# Reshaping a nanobody against a Streptomyces ester cyclase

The target is an ester cyclase from Streptomyces, possibly just one domain of the full protein. Its site combines a polar helical stretch, neighbouring strands and loops, and a patch rich in hydrophobic side chains. All structures and outcomes described here are computed, and none comes from an experiment.

Target sequence: MNHLEQLYRRWLQDFWGGDFEVAQDILTPGFVGHWPGQDVHGPGGAIEQVEQSHACFSDINTTLDVGPLVDGSLVAARWTFHGSYRGGIPGATAPAGTRIGFTGHDLFRAEGDRFAEYWVVSDVLGMMTRLGALGG

Starting nanobody: QVQLQESGGGLVQAGGSLRLSCAASGNSISDFVPGWYRQAPGKEREFVAGIFIGRTNYADSVKGRFTISRDNAKNTVYLQMNSLKPEDTAVYYCAAMNLGFFYIYWGQGTQVTVSS

Structure prediction before any mutation:
């Protein structure tokens, strides 16, 4: 297994699964994550982002649908997030306990043995629709 | 990242009205899903109102009395609260959710007290 492929699997499975200490092992100190509308800095910033997902969802299971694809220092993948809604998302009307899934794509750039830069797009419309935000 | 600051809270008699404002800075509020939450003493923070893709949603307890809106030119989100009741007494928080990864930015809150 390619080293960067192993690194990505730690991100998707361990880090997203709640093992936040992994962030220091897999991300550079100068890490920059590009979420839509916001840049996130360092392993601490990444931890805060994943913590928000755990605040809104329980029983999180993120599965790998396509990839990871490795080309030089770049890693790309398609994933599916699964979780049980806890409440707290603005605009969502679904009751707590509602089980949903949605997909997204990750792109990483590595420097040496760690990820230095990250871009993500996720199916926010699908997520919000499943949580009742578009109404009837 | 975005910073949120609420204003417009205060003391009001039952049946009265208040308009809360949430000024956003550091980023455009149009890139986020805005909402209002409230927390009464000894209770969990609860959803009040939100806007997603031009659609507004409200907690059942405030429907017909509260209206959320936004003014992107002023980078501000509003909560118009009419027909206020003592049970609306709470700290009201502005929230903005990052569209990418469920990060919710919170204001510091503004106190609303409704006297009977």
């Amino acid at each position: 297994m390619n080293h960067l492929e192993q690194l990505y699997r730690r991100w998707l499975q361990d880090f997203w699964g709640g093992d936040f200490e992994v962030a220091q092992d897999i991300l550079t100190p100068g890490f920059v994550g590009h979420w839509p509308g916001q840049d996130v800095h360092g392993p601490g910033g990444a931890i805060e982002q994943v913590e928000q997902s755990h605040a809104c969802f329980s029983d999180i299971n993120t599965t790998l649908d396509v990839g990871p694809l490795v080309d030089g220092s770049l890693v790309a993948a398609r994933w599916t997030f699964h979780g049980s809604y806890r409440g707290g998302i603005p605009g969502a009307t679904a009751p707590a306990g509602t089980r949903i899934g949605f997909t997204g794509h990750d792109l990483f750039r590595a420097e040496g043995d760690r990820f230095a830069e990250y871009w993500v797009v996720s199916d926010v419309l699908g997520m919000m629709t499943r949580l009742g935000a578009l109404g009837g | 990242q975005v910073q949120l600051q609420e204003s417009g809270g205060g003391l009001v008699q039952a049946g009265g009205s208040l308009r809360l404002s949430c000024a956003a800075s550091g980023n455009s509020i149009s890139d986020f899903v805005p909402g209002w939450y409230r927390q009464a003493p000894g209770k969990e923070r609860e959803f009040v109102a939100g806007i997603f893709i031009g659609r507004t949603n409200y907690a059942d307890s405030v429907k017909g009395r509260f209206t959320i809106s936004r003014d992107n030119a002023k980078n501000t989100v509003y909560l118009q609260m009419n027909s206020l009741k003592p049970e609306d007494t709470a700290v009201y928080y502005c929230a903005a959710m990052n569209l990418g990864f469920f990060y919710i930015y919170w204001g510091q809150g503004t106190q609303v007290t409704v006297s009977s």

Numbering runs sequentially along each chain, without an antibody scheme. At the start, the nanobody's CDR3 reaches the target's helices around Q49 and M127, CDR2 lies against target L125, M128 and L134, and CDR1 and the framework meet the target's G88–G91 loop. Substitutions are always in the nanobody, and each variant is built on and compared with the best design so far.

## G100D and F102L

In CDR3, the backbone of G100 hydrogen-bonds to target S122, while F102 nestles among the target's S53, F57, M127 and its own F102. With both replaced, predicted binding is weaker. D100 rests on target P36 without the hydrogen bond, and L102 keeps only M127. Leucine probably underfills the ring's pocket, though either substitution could be responsible.

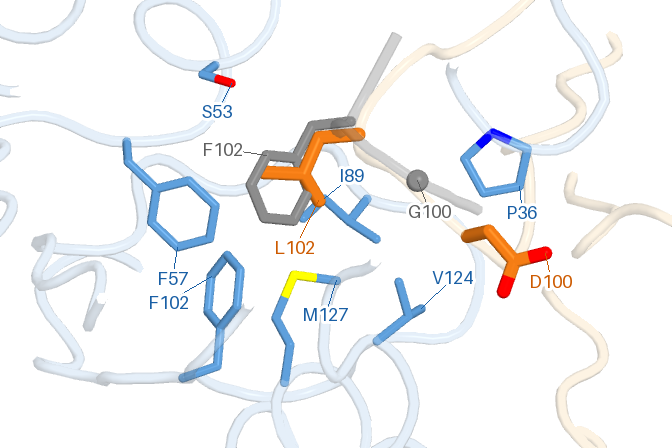
F102L and G100D near target P36, F57 and M127, with old side chains gray, new ones orange and target residues blue. The close-ups each come from a single predicted structure, whose polar contacts are dashed; some don't hold up in repeat predictions, and the text doesn't count them.

## I53Y, N98F and I104Q

I53 in CDR2 grazes target L125 and L134. In CDR3, N98 brushes target P36 and Q38, and I104 skims Q52, C56, G88 and P90. The variant has weaker predicted binding and no reliable pose, so there are no new contacts to explain the loss.

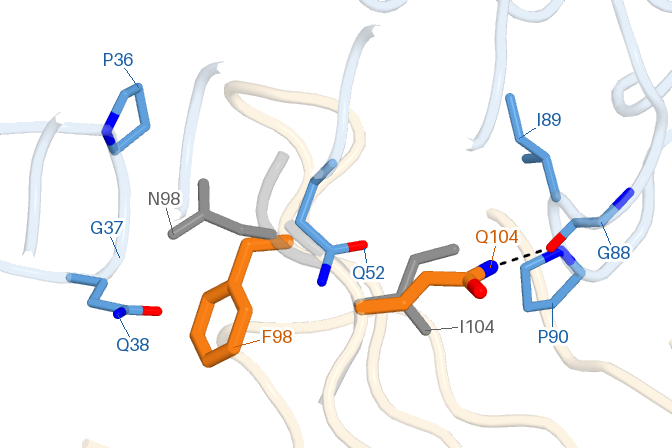
I104Q and N98F near target P36, Q38, Q52 and P90.

## I104M

Here only I104 changes, at its loose contact with the target's helix and P90 loop. Predicted binding weakens. M104 settles on target P90, but framework Y37 loses its hydrogen bond to target I89, and CDR2's N57 leaves target T93. The longer side chain may disturb how that loop is held.

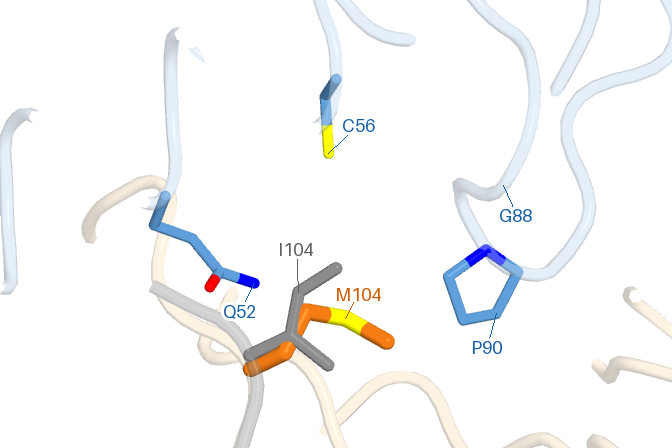
I104M beside target Q52, C56, G88 and P90.

## N98D

This substitution puts a negative charge on N98, which lies at the fringe of target P36 and Q38. Predicted binding is stronger, and D98 is carried forward. The aspartate itself only grazes P36. However, nanobody L99 now meets target V124 and M128, and the F101 backbone bonds to target Q49, while some other packing is lost. I suspect an indirect effect on the shape of CDR3.

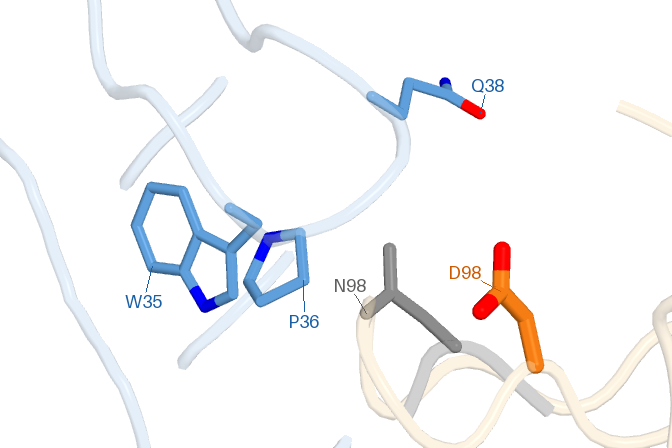
N98D beside target W35, P36 and Q38.

## I53L and F101T

I53 has only glancing contact with target L125 and L134, whereas F101 lies across target W35, Q38, V40 and Q49 and bonds to Q49 through its backbone. The pair gives weaker predicted binding. L53 reaches L134, but T101 retains only packing on Q38 and Q49, and nanobody F52 and L99 shed hydrophobic contacts. Those losses may outweigh the gains in this setting.

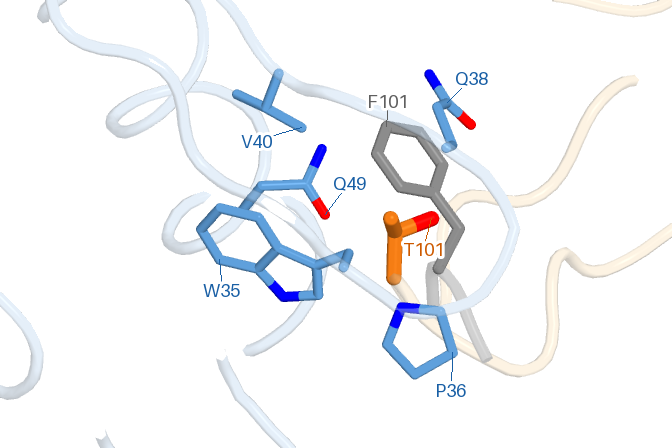
F101T among target W35, Q38, V40 and Q49.

## G100D, F101I, Y103D and I104T

All of these fall in CDR3. G100 skims target W35 and P36, F101 covers the W35–Q49 surface, Y103 leans on target Q52, and I104 now bonds to Q52 through its backbone and touches I89 and P90. Predicted binding is far weaker, with no dependable pose. Extra acid near target E48 could be unfavorable, but too much changes to tell.

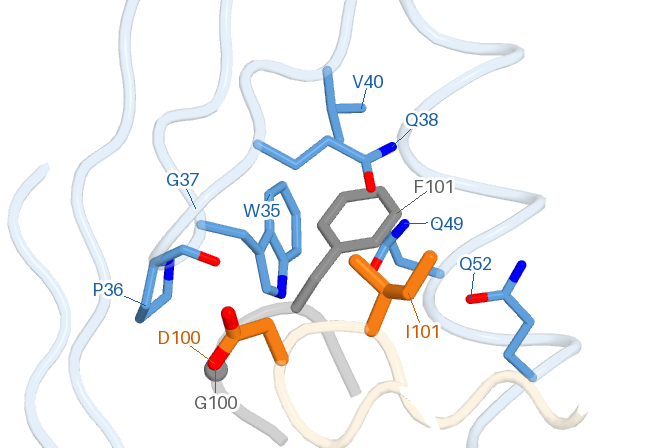
F101I and G100D near target W35, P36, Q38 and Q49.

## M97F, Y103R and I104M

In CDR3, M97 touches target P90, Y103 rests on Q52, and I104 spans Q52, I89 and P90. Predicted binding is essentially unchanged, and the variant is not kept. F97 adds target I89, and R103 makes a salt bridge with E48 and a hydrogen bond to Q49. M104 keeps only P90, which may cancel those gains.

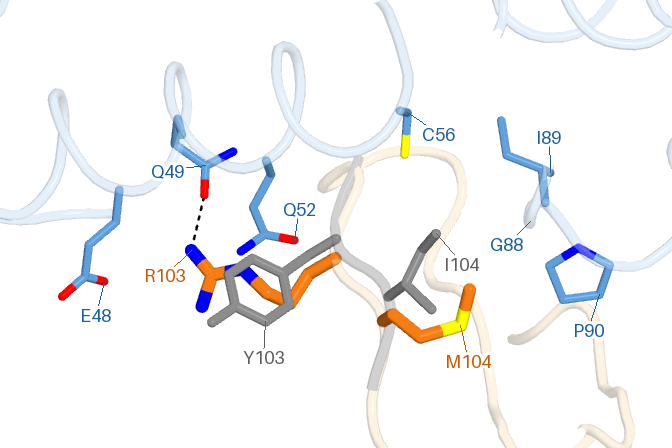
I104M and Y103R near target E48, Q49, Q52 and P90.

## R55S, M97F, L99P and Y103R

R55 in CDR2 lies against target L134, and L99 in CDR3 against V124 and M128, with M97 and Y103 still on target P90 and Q52. Together the substitutions make predicted binding stronger, and all are kept. F97 bridges target I89, P90, M127 and M128, and R103 again engages E48 and Q49. S55 bonds to the target's G135 backbone, while P99 holds V124. Proline may stiffen the loop and help seat the ring, though no substitution can take sole credit.

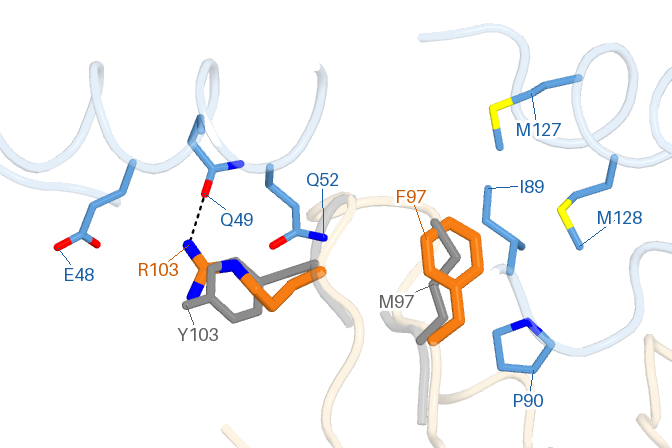
M97F and Y103R with target E48, Q49, I89, P90, M127 and M128.

## G50D, F52L, G100A and F102L

G50 in CDR2 and G100 in CDR3 sit lightly against the target, by G91 and P36 respectively. F52 covers target L125, M128, A133 and L134, and nanobody F102 fills the pocket around target F57. The result is far weaker predicted binding and no trustworthy pose. Shrinking both rings plausibly strips out hydrophobic anchoring, although the glycine substitutions may also matter.

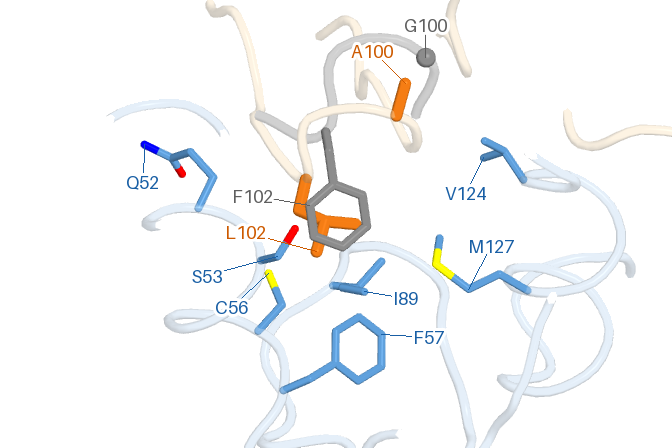
F102L and G100A near target S53, F57, V124 and M127.

## V33A and I104M

V33 in CDR1 presses on target P90, and I104 on its neighbour I89. This combination is weaker in predicted binding. A33 scarcely reaches P90, and M104 shifts from I89 to P90, so the hold on this loop probably loosens.

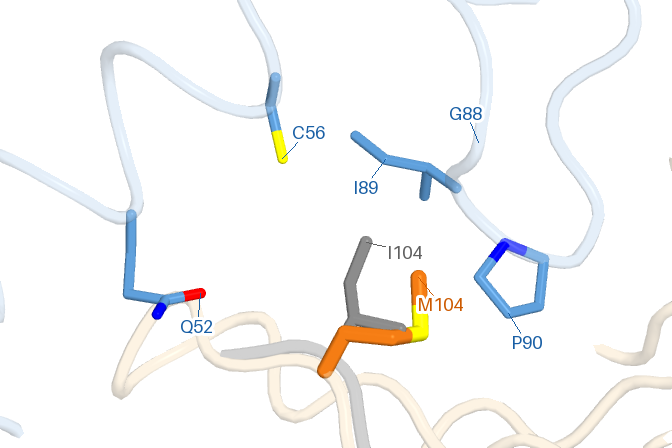
I104M beside target G88, I89 and P90.

## V33Y, G35W, F97K and F101Y

V33 and G35 in CDR1 both face target P90, the glycine only loosely. F97 spans the hydrophobic patch from target I89 to M128, and F101 covers W35 through Q49. Predicted binding becomes far weaker, and no pose is credible. Crowding at P90 and a charge in the hydrophobic patch are both possible causes.

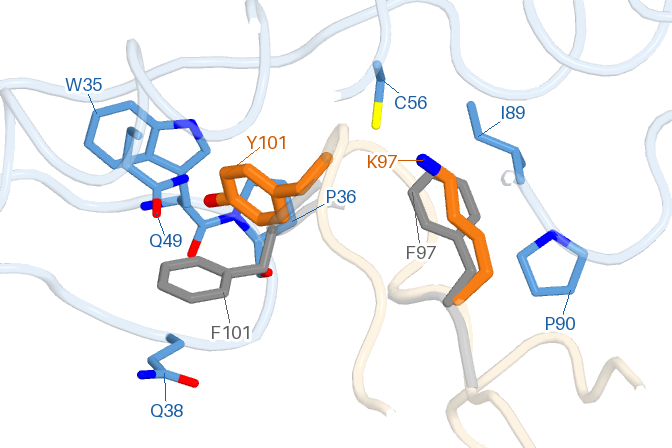
F101Y and F97K, laid onto the earlier design's pose, near target W35, Q49, I89 and P90.

## V33A and G100N

V33 rests on target P90, while G100 hovers by target W35, P36 and V124. Far weaker predicted binding follows. A33 mostly lets go of P90, N100 meets P36, and nanobody I53 loses target L134. These modest shifts do not explain so large a drop.

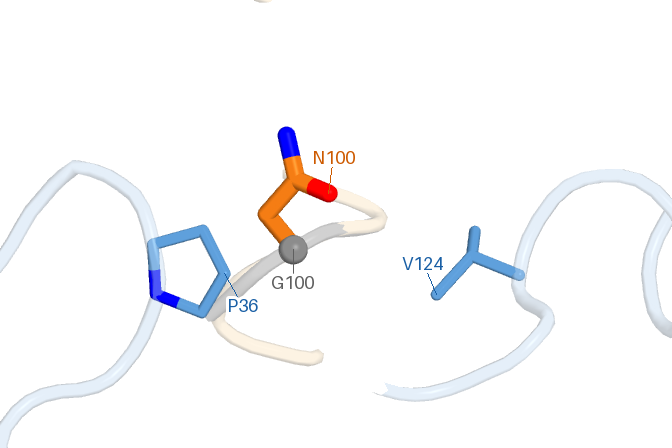
G100N beside target P36 and V124.

## V33A and P34V

V33 is trimmed at its contact with target P90, and adjacent P34, which only brushes P90, is replaced too. Predicted binding comes out stronger, making this the best design so far. Neither new side chain touches much, and nanobody Y37 loses its hydrogen bonds to target G88 and I89. In exchange, framework F47 meets target G91, and P99 reaches target M128. Since V33A fared poorly with other partners, removing the proline may let CDR1 accommodate it.

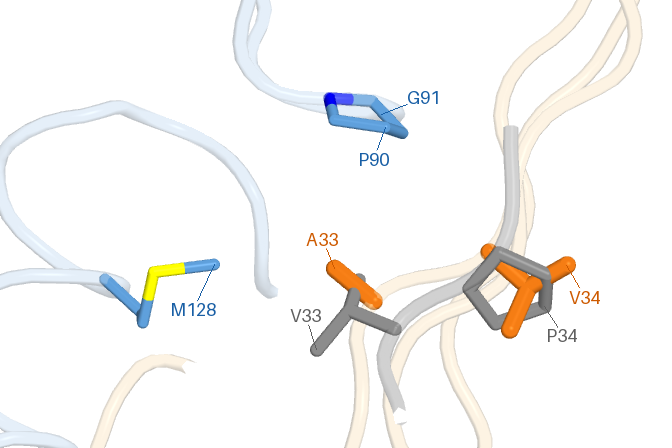
V33A and P34V near target P90, G91 and M128.

## I53K and P99F

I53 now sits on target L134, and P99 on V124 and M128. After these substitutions, predicted binding is much weaker. K53 still touches L134 and F99 keeps only V124, although nanobody Y37 and R103 regain polar contacts. A charge beside leucine, or the loss of proline's rigidity, could be the cost.

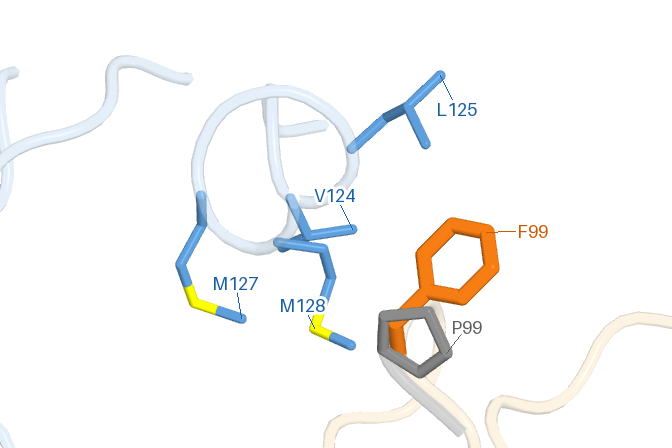
P99F near target V124, L125, M127 and M128.

## I53T, F97E and R103K

I53 contacts target L134, F97 occupies the patch between target I89 and M128, and R103 bonds to Q49 and leans on Q52. The variant is far weaker in predicted binding and has no convincing pose. Burying glutamate among hydrophobic residues is the likeliest problem, though it is not tested alone.

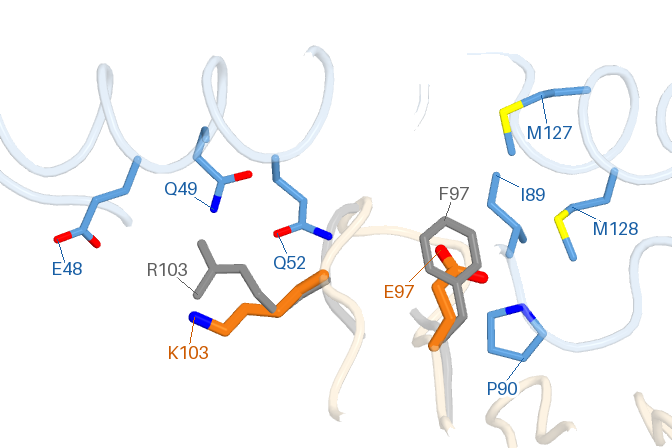
F97E and R103K near target E48, Q49, I89 and M128.

## G100N

G100, in passing contact with target W35, P36 and V124, is now replaced by itself. Predicted binding stays about level, and the glycine remains. N100 lies against P36 and V124, so there appears to be room for asparagine in this background, with little benefit.

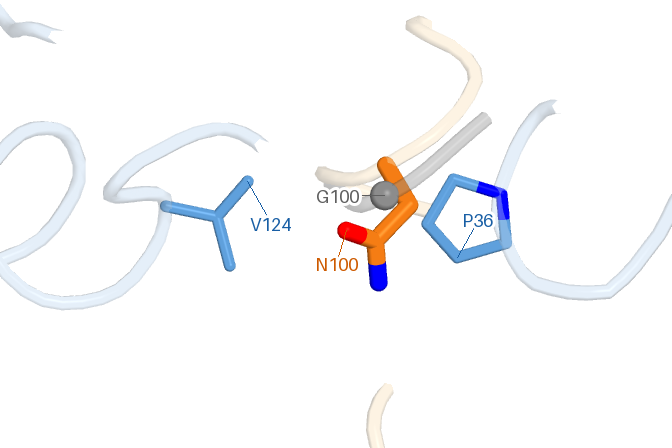
G100N with target P36 and V124.

## F97I

Isoleucine replaces the ring that links target I89 and P90 to M127 and M128. This alone leaves predicted binding far weaker, without a reliable pose. Hydrophobicity is apparently not enough: a short, branched side chain probably lacks the reach of phenylalanine or the original methionine.

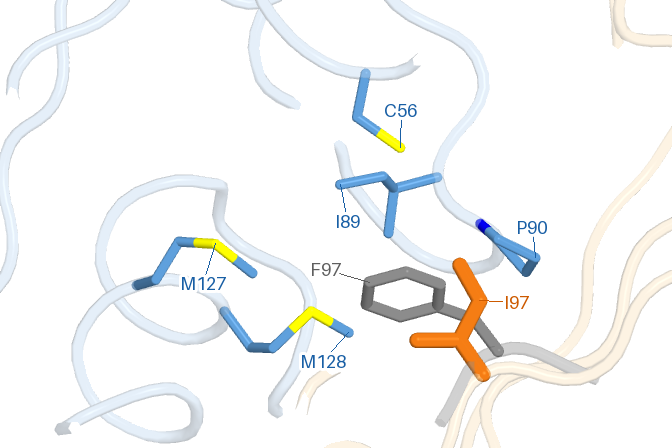
F97I among target C56, I89, P90, M127 and M128.

## S30K, G100N and F101T

S30 in CDR1 has no persistent target contact, G100 sits loosely by target P36, and F101 covers W35, Q38, V40 and Q49. Predicted binding is stronger, and all three are kept. K30 stays free, N100 meets P36, and T101 preserves just the backbone bond to Q49. Elsewhere, F97 gains target C56 and R103 bonds to target Q38. F101T was part of a weaker variant earlier, so its value probably depends on its neighbours; here it may make room for the arginine.

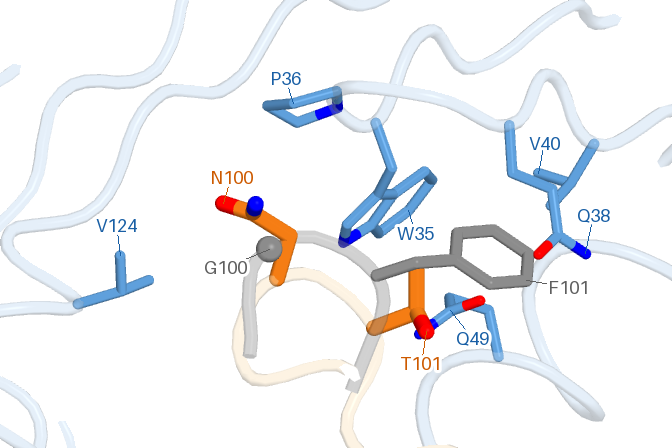
F101T and G100N near target W35, P36, Q38 and Q49.

## What the target wants from a binder

That last variant is the best overall, with a confidently modelled interface and far stronger predicted binding than the start.

Final nanobody: QVQLQESGGGLVQAGGSLRLSCAASGNSIKDFAVGWYRQAPGKEREFVAGIFIGSTNYADSVKGRFTISRDNAKNTVYLQMNSLKPEDTAVYYCAAFDPNTFRIYWGQGTQVTVSS

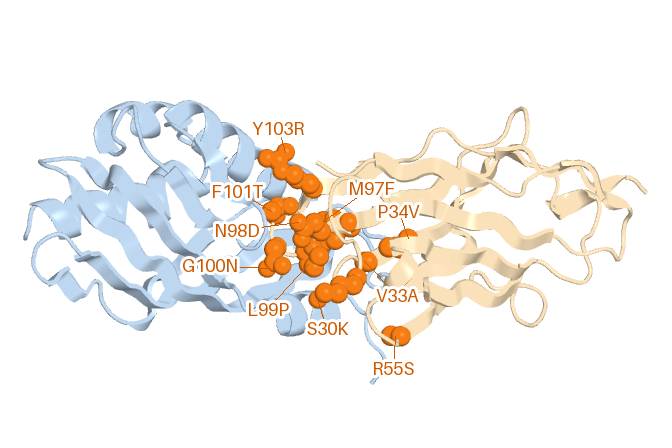
The final complex, with the target pale blue, the nanobody pale orange and side chains that differ from the start as orange spheres.

The predictions favor aromatic rings on the hydrophobic surface: nanobody F97 between target P90 and M128, F102 in the pocket by target F57 and M127, and F52 over target L125 and L134. The evidence is cleanest for F97, as the other rings change only alongside further substitutions.

At the polar edge, the favored design sets R103 against target E48, Q38 and Q49, in a CDR3 carrying D98, P99, N100 and T101. D98 helps by itself, whereas the others succeed in combinations. Nanobody Y37, F47, N57 and I104 hold the target's P90 loop, while I53 and S55 meet target L134.

The predictions argue against charge or a short branched side chain at nanobody position 97 and against methionine at 104. More tentatively, they disfavor smaller residues at 52 and 102, aspartate at 100, bulky CDR1 residues facing target P90, and V33A without P34V.